The target is the HPr domain-containing protein from Bacillaceae, and the binder is a nanobody. Residues are numbered sequentially along each chain as shown here, not by an antibody scheme.

Target: MVLKTIQLNRKSGLDSRAINQLVQVTSQFESDIYLTYNGHKVNCKSIMGVLSLAIPNNAEISLEASGSDDREALKQLIETIETLN
Starting binder: QVQLVESGGGLVQAGDSLRLSCAASGRTFSDYAMGWFRQALGKEREFVAVINRIDDNTYYTDSVKGRFTISRDNAKNTVYLQMNSLKPEDTAVYYCARAAFRGVIIIEGDDDDWYWGQGTQVTVSS

Modelled complex:
């Protein structure tokens, strides 16, 4: 299991377009991937789950992955978040 | 390449103040968040403070709020940590760090998430 706590420093929040791209990336991995914001934990492979959090551009979030490819999944997810802005 | 050089550590008494400085090389300073971490003997390195590049917003771990202040001087490529009302539990090696990413600042993660300085020892006696 890999866990990272992240302070976002983006130009914009995670909107539906950004979330679609994140879910496309996370869906490629076997690992279970979860995102927590304000104490609410959602499946990071669920567009509606992540959308429901309304994550602003300066949010503090936690990302966790558990599975055989968990480290690579989290690495790729973080790189995707970085490039989207 | 980024190079980070800390200074200002030392031995002080509880209640004293210290100011740490970190000189950063290259153009990457103003493009990225800068932070301070600390590692007490026998413990994992922990987040202390970060100063954001976009709006100079600052974030602190709870145990230092109101006592520590992070600031930066882009003209000098330098970040500072003003430490007031020091306590013995603040004793640690303090590391200056530059975030690896611009839009994602990893407060709890792996060593690869930051570029690290060599560290400077701060010892607070009771």

All structures and binding outcomes below are the output of a structure prediction model; none was measured in a laboratory.

What do N52D, Y59R and D113E, made together, do to predicted affinity for the target? They lower it, by a wide margin, so the starting binder remains the template, our name for the best design so far. N52 and Y59 sit in CDR2, D113 in CDR3. In the template, N52 hydrogen-bonds to the target's N9, Y59 rests against the target's Q7, and D113 forms a salt bridge with the target's K4. The model finds no placement it trusts for this mutant, so the new contacts can't be read. D113E keeps its negative charge, while Y59R gives up an aromatic ring, which may hurt, but the trial can't say which substitution is to blame.

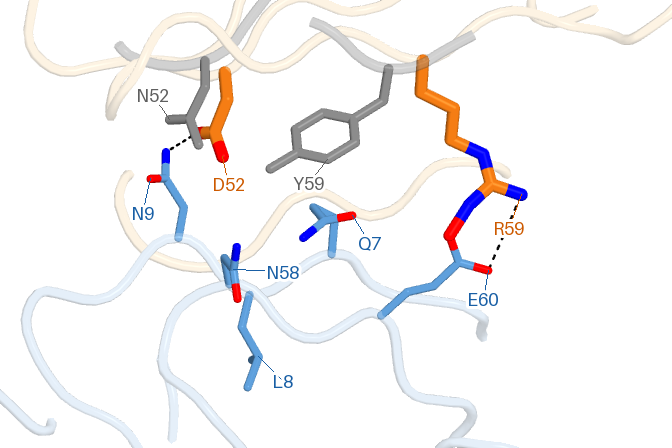
Close-up of Y59R and N52D near the target's Q7 and N9, with the old side chains in gray, the new ones in orange and the target's residues in blue. Only one of the repeated predictions is pictured each time, with dashes for its possible hydrogen bonds; the text goes by what most predictions agree on, which may be fewer bonds.

How would you categorise I54F, a CDR2 substitution: affinity-enhancing, affinity-reducing or affinity-neutral? Affinity-reducing, the model predicts, and the template stays as it was. I54 sits at the edge of the interface, only just reaching the target's N9. The phenylalanine that replaces it is larger and aromatic, yet it makes the same marginal contact. The listed contacts don't explain the loss.

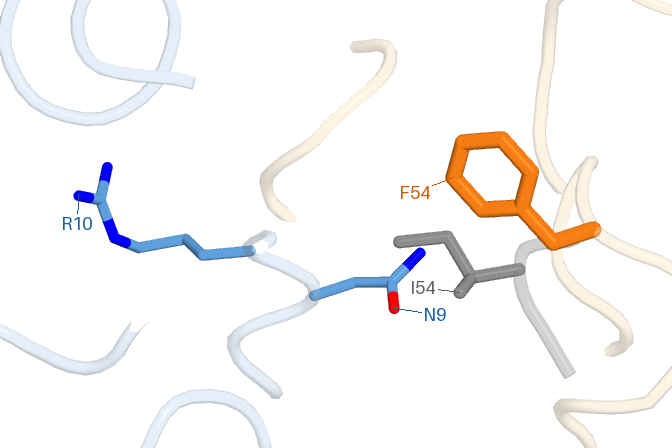
Close-up of I54F beside the target's N9 and R10.

Where does the G103S mutant land relative to the template? Above it, by prediction, so S103 is carried forward. This CDR3 residue pairs backbone to backbone with the target's N9, and its backbone also hydrogen-bonds to the target's E82. Both interactions survive the substitution. The new side chain adds a hydrogen bond of its own to E82 and packs against the target's R10. Glycine has no side chain to offer, so the likely gain is serine's small polar group, placed where the target is polar and charged.

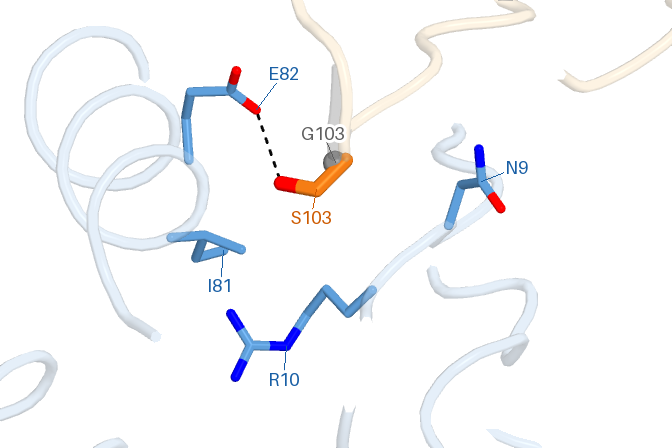
Close-up of G103S with the target's N9, R10 and E82.

What does the trio F101Y, I105H and I106Y do to predicted affinity? It lowers it sharply, and the template keeps S103 as its only change. All three positions are in CDR3. F101 packs against I78 and E82 on a target helix, I105 pairs with Q7 through its backbone and also packs on it, and I106 covers K4 and I78. The mutant has no reliable predicted pose, so the fate of these contacts is unknown. I105H swaps a greasy side chain for a polar one, a plausible cost, but three substitutions arrived together and none can be singled out.

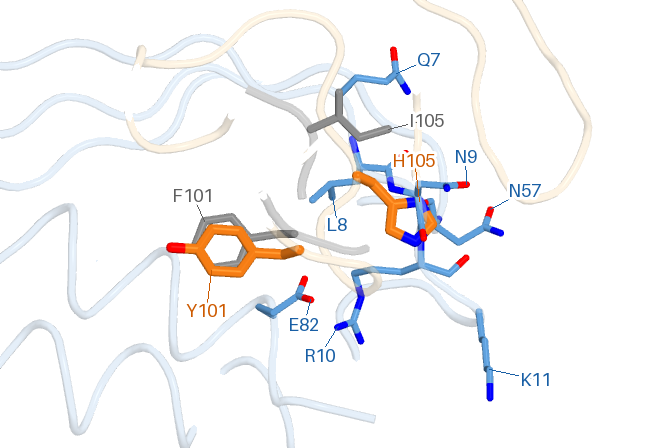
Close-up of I105H and F101Y near the target's Q7 and E82, with the variant laid onto the earlier design's pose.

Categorise R53F, I105W and G109E as a set: enhancing, reducing or neutral? Strongly affinity-reducing, according to the model, and the template is unchanged. R53, in CDR2, lies at the margin of the target's N9. G109, in CDR3, is similarly marginal to K4. I105 is the substantial contact, through its backbone pairing and its packing with Q7. Again the model offers no pose it is sure of. Tryptophan is much bulkier than isoleucine and may not fit at 105, though the set doesn't isolate it. Charge gives no obvious objection to G109E, since glutamate is negative and K4 positive.

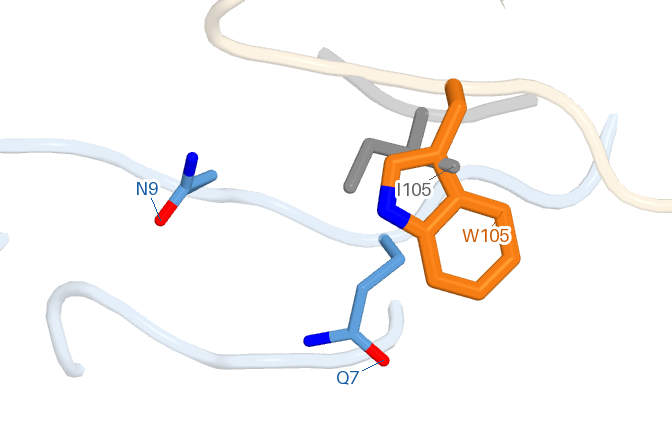
Close-up of I105W with the target's Q7 and N9.

Where does D113L, on its own, place the mutant relative to the template? Far below it, in the model's ranking, so D113 stays. This CDR3 aspartate makes a salt bridge with the target's K4. Leucine is uncharged and can't replace that interaction, which probably accounts for much of the loss. The model can't settle on a pose for the mutant, so what L113 touches instead is unclear.

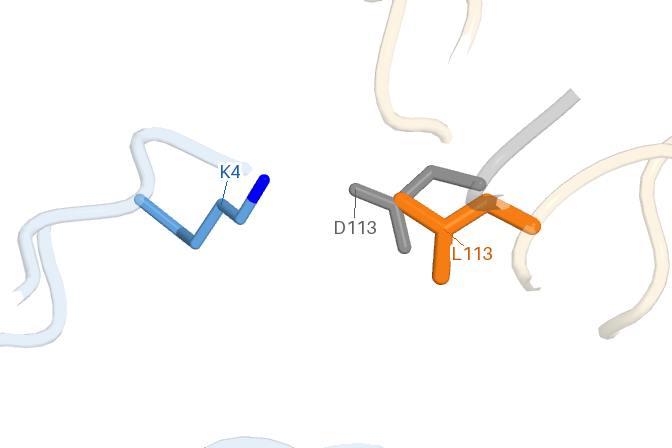
Close-up of D113L beside the target's K4.

What do F101G, E108Q and D113A do to predicted affinity when combined? They lower it greatly, and none is kept. This time there are contacts to compare, all around CDR3. G101 only grazes E82, where F101 had packed on both I78 and E82. Q108 still packs on the target's T5 but loses the hydrogen bonds that E108 made there through backbone and side chain. A113 has no lasting contact in place of the salt bridge to K4. Nearby, D110 loses a salt bridge to the target's R71, and S103 loses its side-chain hydrogen bond to E82. Lost negative charge at 113 is a likely contributor, but the blame can't be divided.

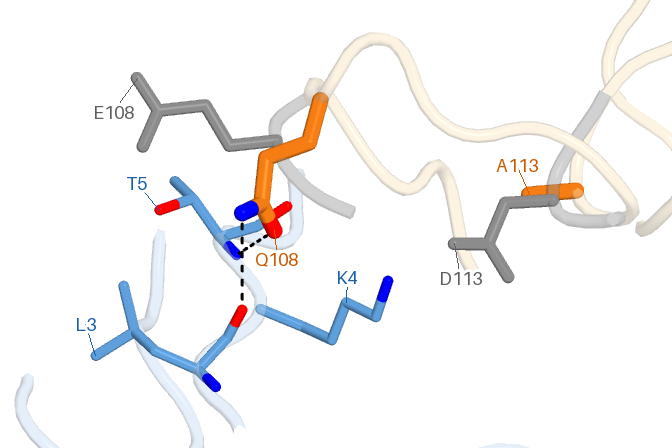
Close-up of E108Q and D113A with the target's K4 and T5.

Is I107F affinity-enhancing, affinity-reducing or affinity-neutral? Affinity-enhancing, by prediction, so the template now carries S103 and F107. Position 107, in CDR3, pairs backbone to backbone with the target's T5 and packs on it. Phenylalanine keeps both contacts and extends the packing to Q7. Its neighbours shift too: E108 exchanges its backbone pairing with T5 for a side-chain hydrogen bond to T5's backbone and new packing on K4, while V104 loses its contacts with E82. The larger aromatic side chain probably helps by covering more of the strand.

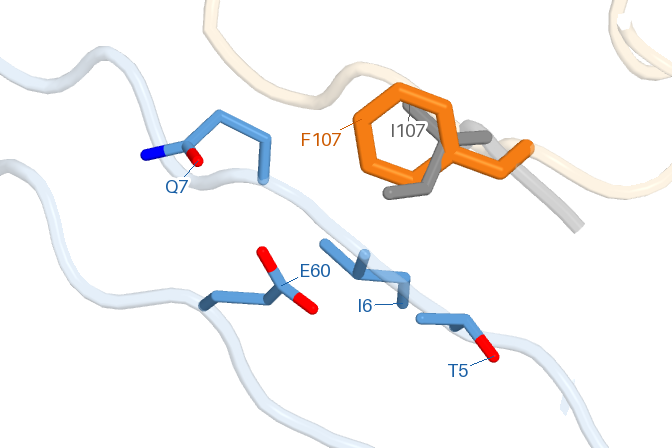
Close-up of I107F with the target's T5, Q7 and E60.

Where does N52S land when made alone on this template? Far below it, the model predicts, so N52 stays. The CDR2 asparagine hydrogen-bonds to the target's N9. Serine is also polar, but its side chain is shorter and may not make up for that bond. No dependable pose emerges for the mutant, so this remains an inference.

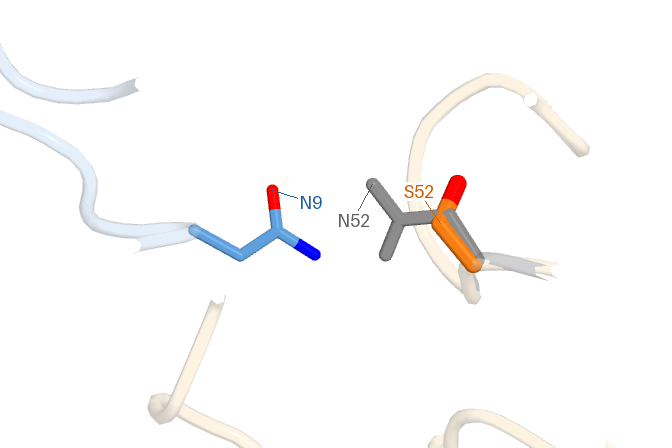
Close-up of N52S near the target's N9, with the variant laid onto the earlier design's pose.

What does F107M do to predicted affinity? It lowers it, and F107 stays in the template. M107 keeps the backbone pairing with T5 and still packs on that residue, but the contact with Q7 disappears. New packing elsewhere, from F101 onto E79 and from V104 onto E82, doesn't compensate. Methionine is hydrophobic but not aromatic, so it seems that greasiness alone is not enough here and that the ring matters.

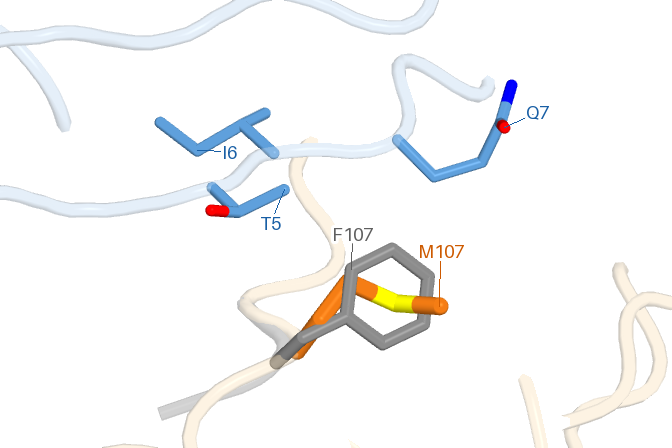
Close-up of F107M with the target's T5 and Q7.

Categorise N57R, in CDR2: enhancing, reducing or neutral? Affinity-neutral, as far as the model can tell, and the template is left alone. The binder's N57 has no lasting contact with the target, and the arginine that replaces it no more than grazes the target's N58. With so little touched before or after, a small effect is what one would expect, even from a substitution that adds a positive charge.

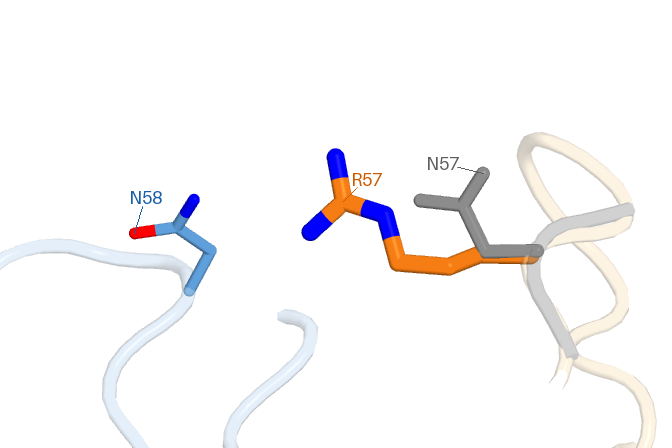
Close-up of N57R beside the target's N58.

Where does N52P put the mutant relative to the template? Far below it in predicted binding, so N52 is retained once more. P52 has no lasting contact with the target, and the whole binder settles in a different pose. Y59 comes off Q7, I54 comes off N9, and S103 loses its backbone pairing with N9. R102 picks up a side-chain hydrogen bond to E82's backbone, and F101 finds K75, but these don't rescue the design. Proline's side chain can't form the hydrogen bond that asparagine made, a likely part of the problem.

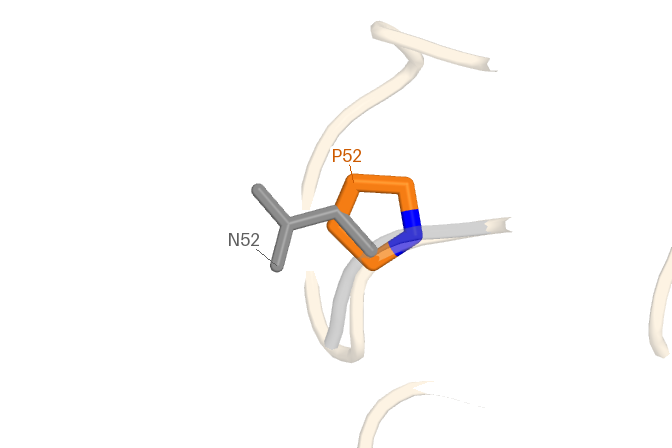
Close-up of N52P, with the old binder laid onto the new pose and no target residue near enough to be drawn.

What does D113Y do to predicted affinity? It lowers it severely, and D113 stays. The salt bridge to K4 is gone, Y113 finds no steady partner on the target, and the pose moves. N52 loses its hydrogen bond to N9, Y59 leaves Q7, and S103 now pairs with Q7 instead of N9. Tyrosine is large and can hydrogen-bond, but it lacks the negative charge that suits K4, which probably explains the damage.

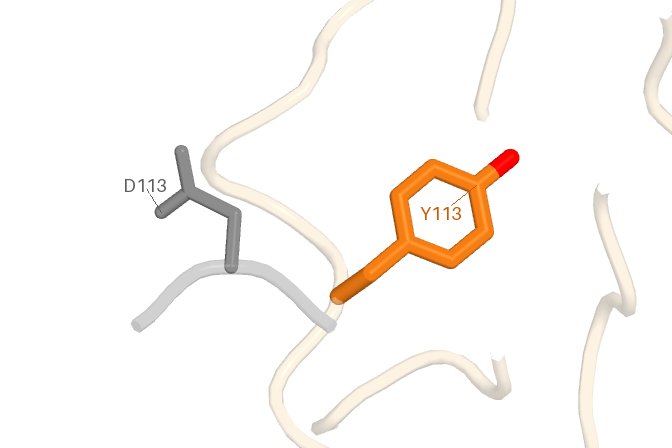
Close-up of D113Y, with the old binder laid onto the new pose and no target residue near enough to be drawn.

How would you categorise N52S, F101Y and I105F made together? Affinity-enhancing, in the model's estimate, and all three join S103 and F107 in the template. S52 is now only marginally in touch with N9. Y101 keeps F101's packing on I78 and E82 and adds E79. F105 preserves both the backbone pairing and the packing with Q7. Around them, V104 trades I81 for L8, and F107 reaches E60. Since N52S alone was predicted to be harmful, the two aromatic substitutions presumably more than offset it, but nothing here shows how much each contributes.

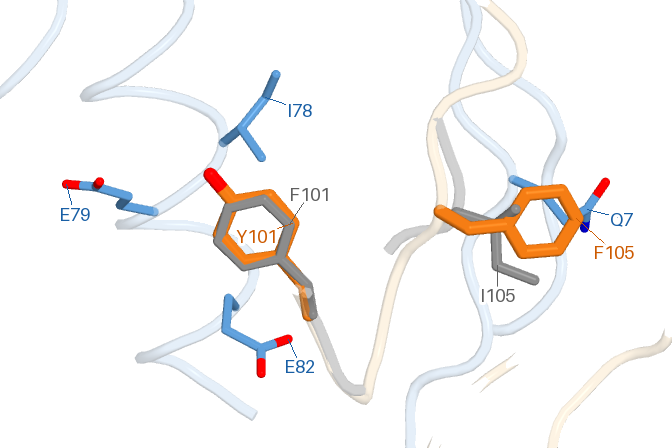
Close-up of F101Y and I105F with the target's Q7, I78, E79 and E82.

Where does V104W land relative to this template? Far below it, by prediction, so V104 stays. The CDR3 valine packs on the target's I6 and L8. Tryptophan keeps both and adds I78, yet Y101 loses its packing on I78 and E79, and S103 leaves R10. The bulky ring system may be crowding out its neighbours, so a gain at one position is paid for at others.

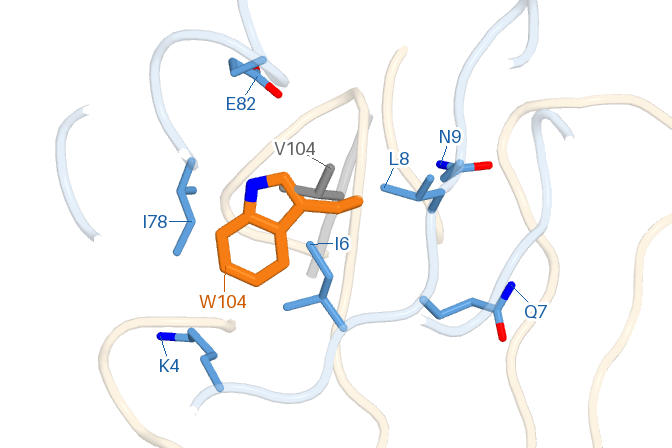
Close-up of V104W with the target's I6, L8 and I78.

What does V104R do to predicted affinity? It lowers it drastically, and the template keeps its valine. V104 faces the hydrophobic I6 and L8, a poor setting for arginine's positive charge, which is the likely trouble. The model gives no trustworthy pose, so the arginine's actual surroundings are unknown.

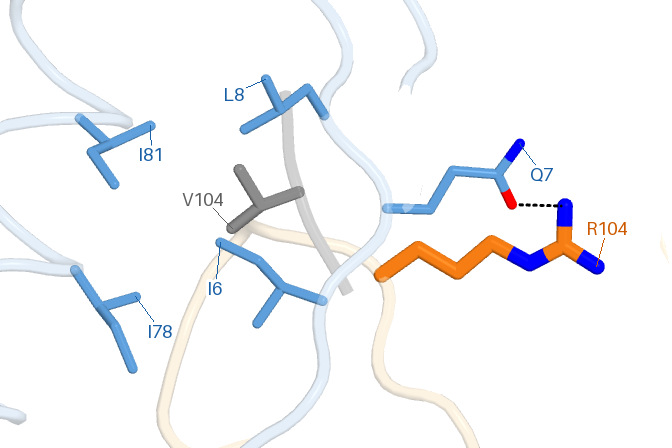
Close-up of V104R near the target's I6, L8 and I78.

The best design therefore carries N52S, F101Y, G103S, I105F and I107F, and is predicted to bind far better than the starting binder.

Final binder: QVQLVESGGGLVQAGDSLRLSCAASGRTFSDYAMGWFRQALGKEREFVAVISRIDDNTYYTDSVKGRFTISRDNAKNTVYLQMNSLKPEDTAVYYCARAAYRSVFIFEGDDDDWYWGQGTQVTVSS

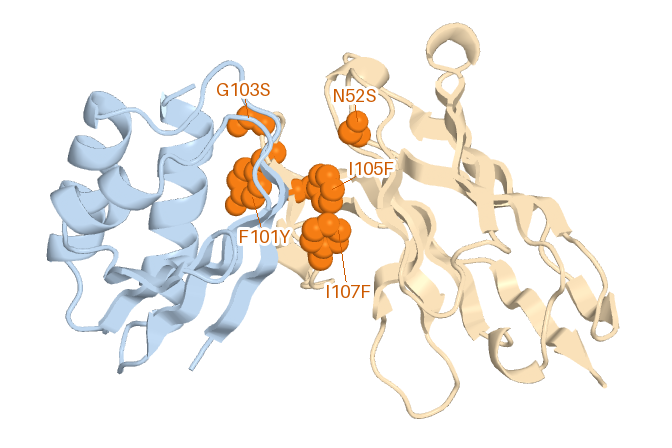
The whole final complex, with the target in pale blue, the binder in pale orange and the side chains that differ from the start as orange spheres.

What does this target want from a binder? The predictions favor a CDR3 that pairs along the strand holding T5 and Q7. Position 107 should be aromatic: phenylalanine outranks both isoleucine and methionine. Position 104 should stay small and hydrophobic against I6 and L8, as both a bulky ring and a positive charge fare badly. Position 103 suits serine, beside R10 and E82. Position 113 needs negative charge for K4; leucine and tyrosine each fail alone, while glutamate was tried only in company. Aromatics at 101 and 105 look favorable, but only as a set with N52S. In CDR2, avoid changing N52 by itself, since serine succeeds only alongside those partners and proline fails. I54 is better left as it is, while N57 seems free to vary. Y59, on Q7, is worth keeping, though its replacement was never tested alone.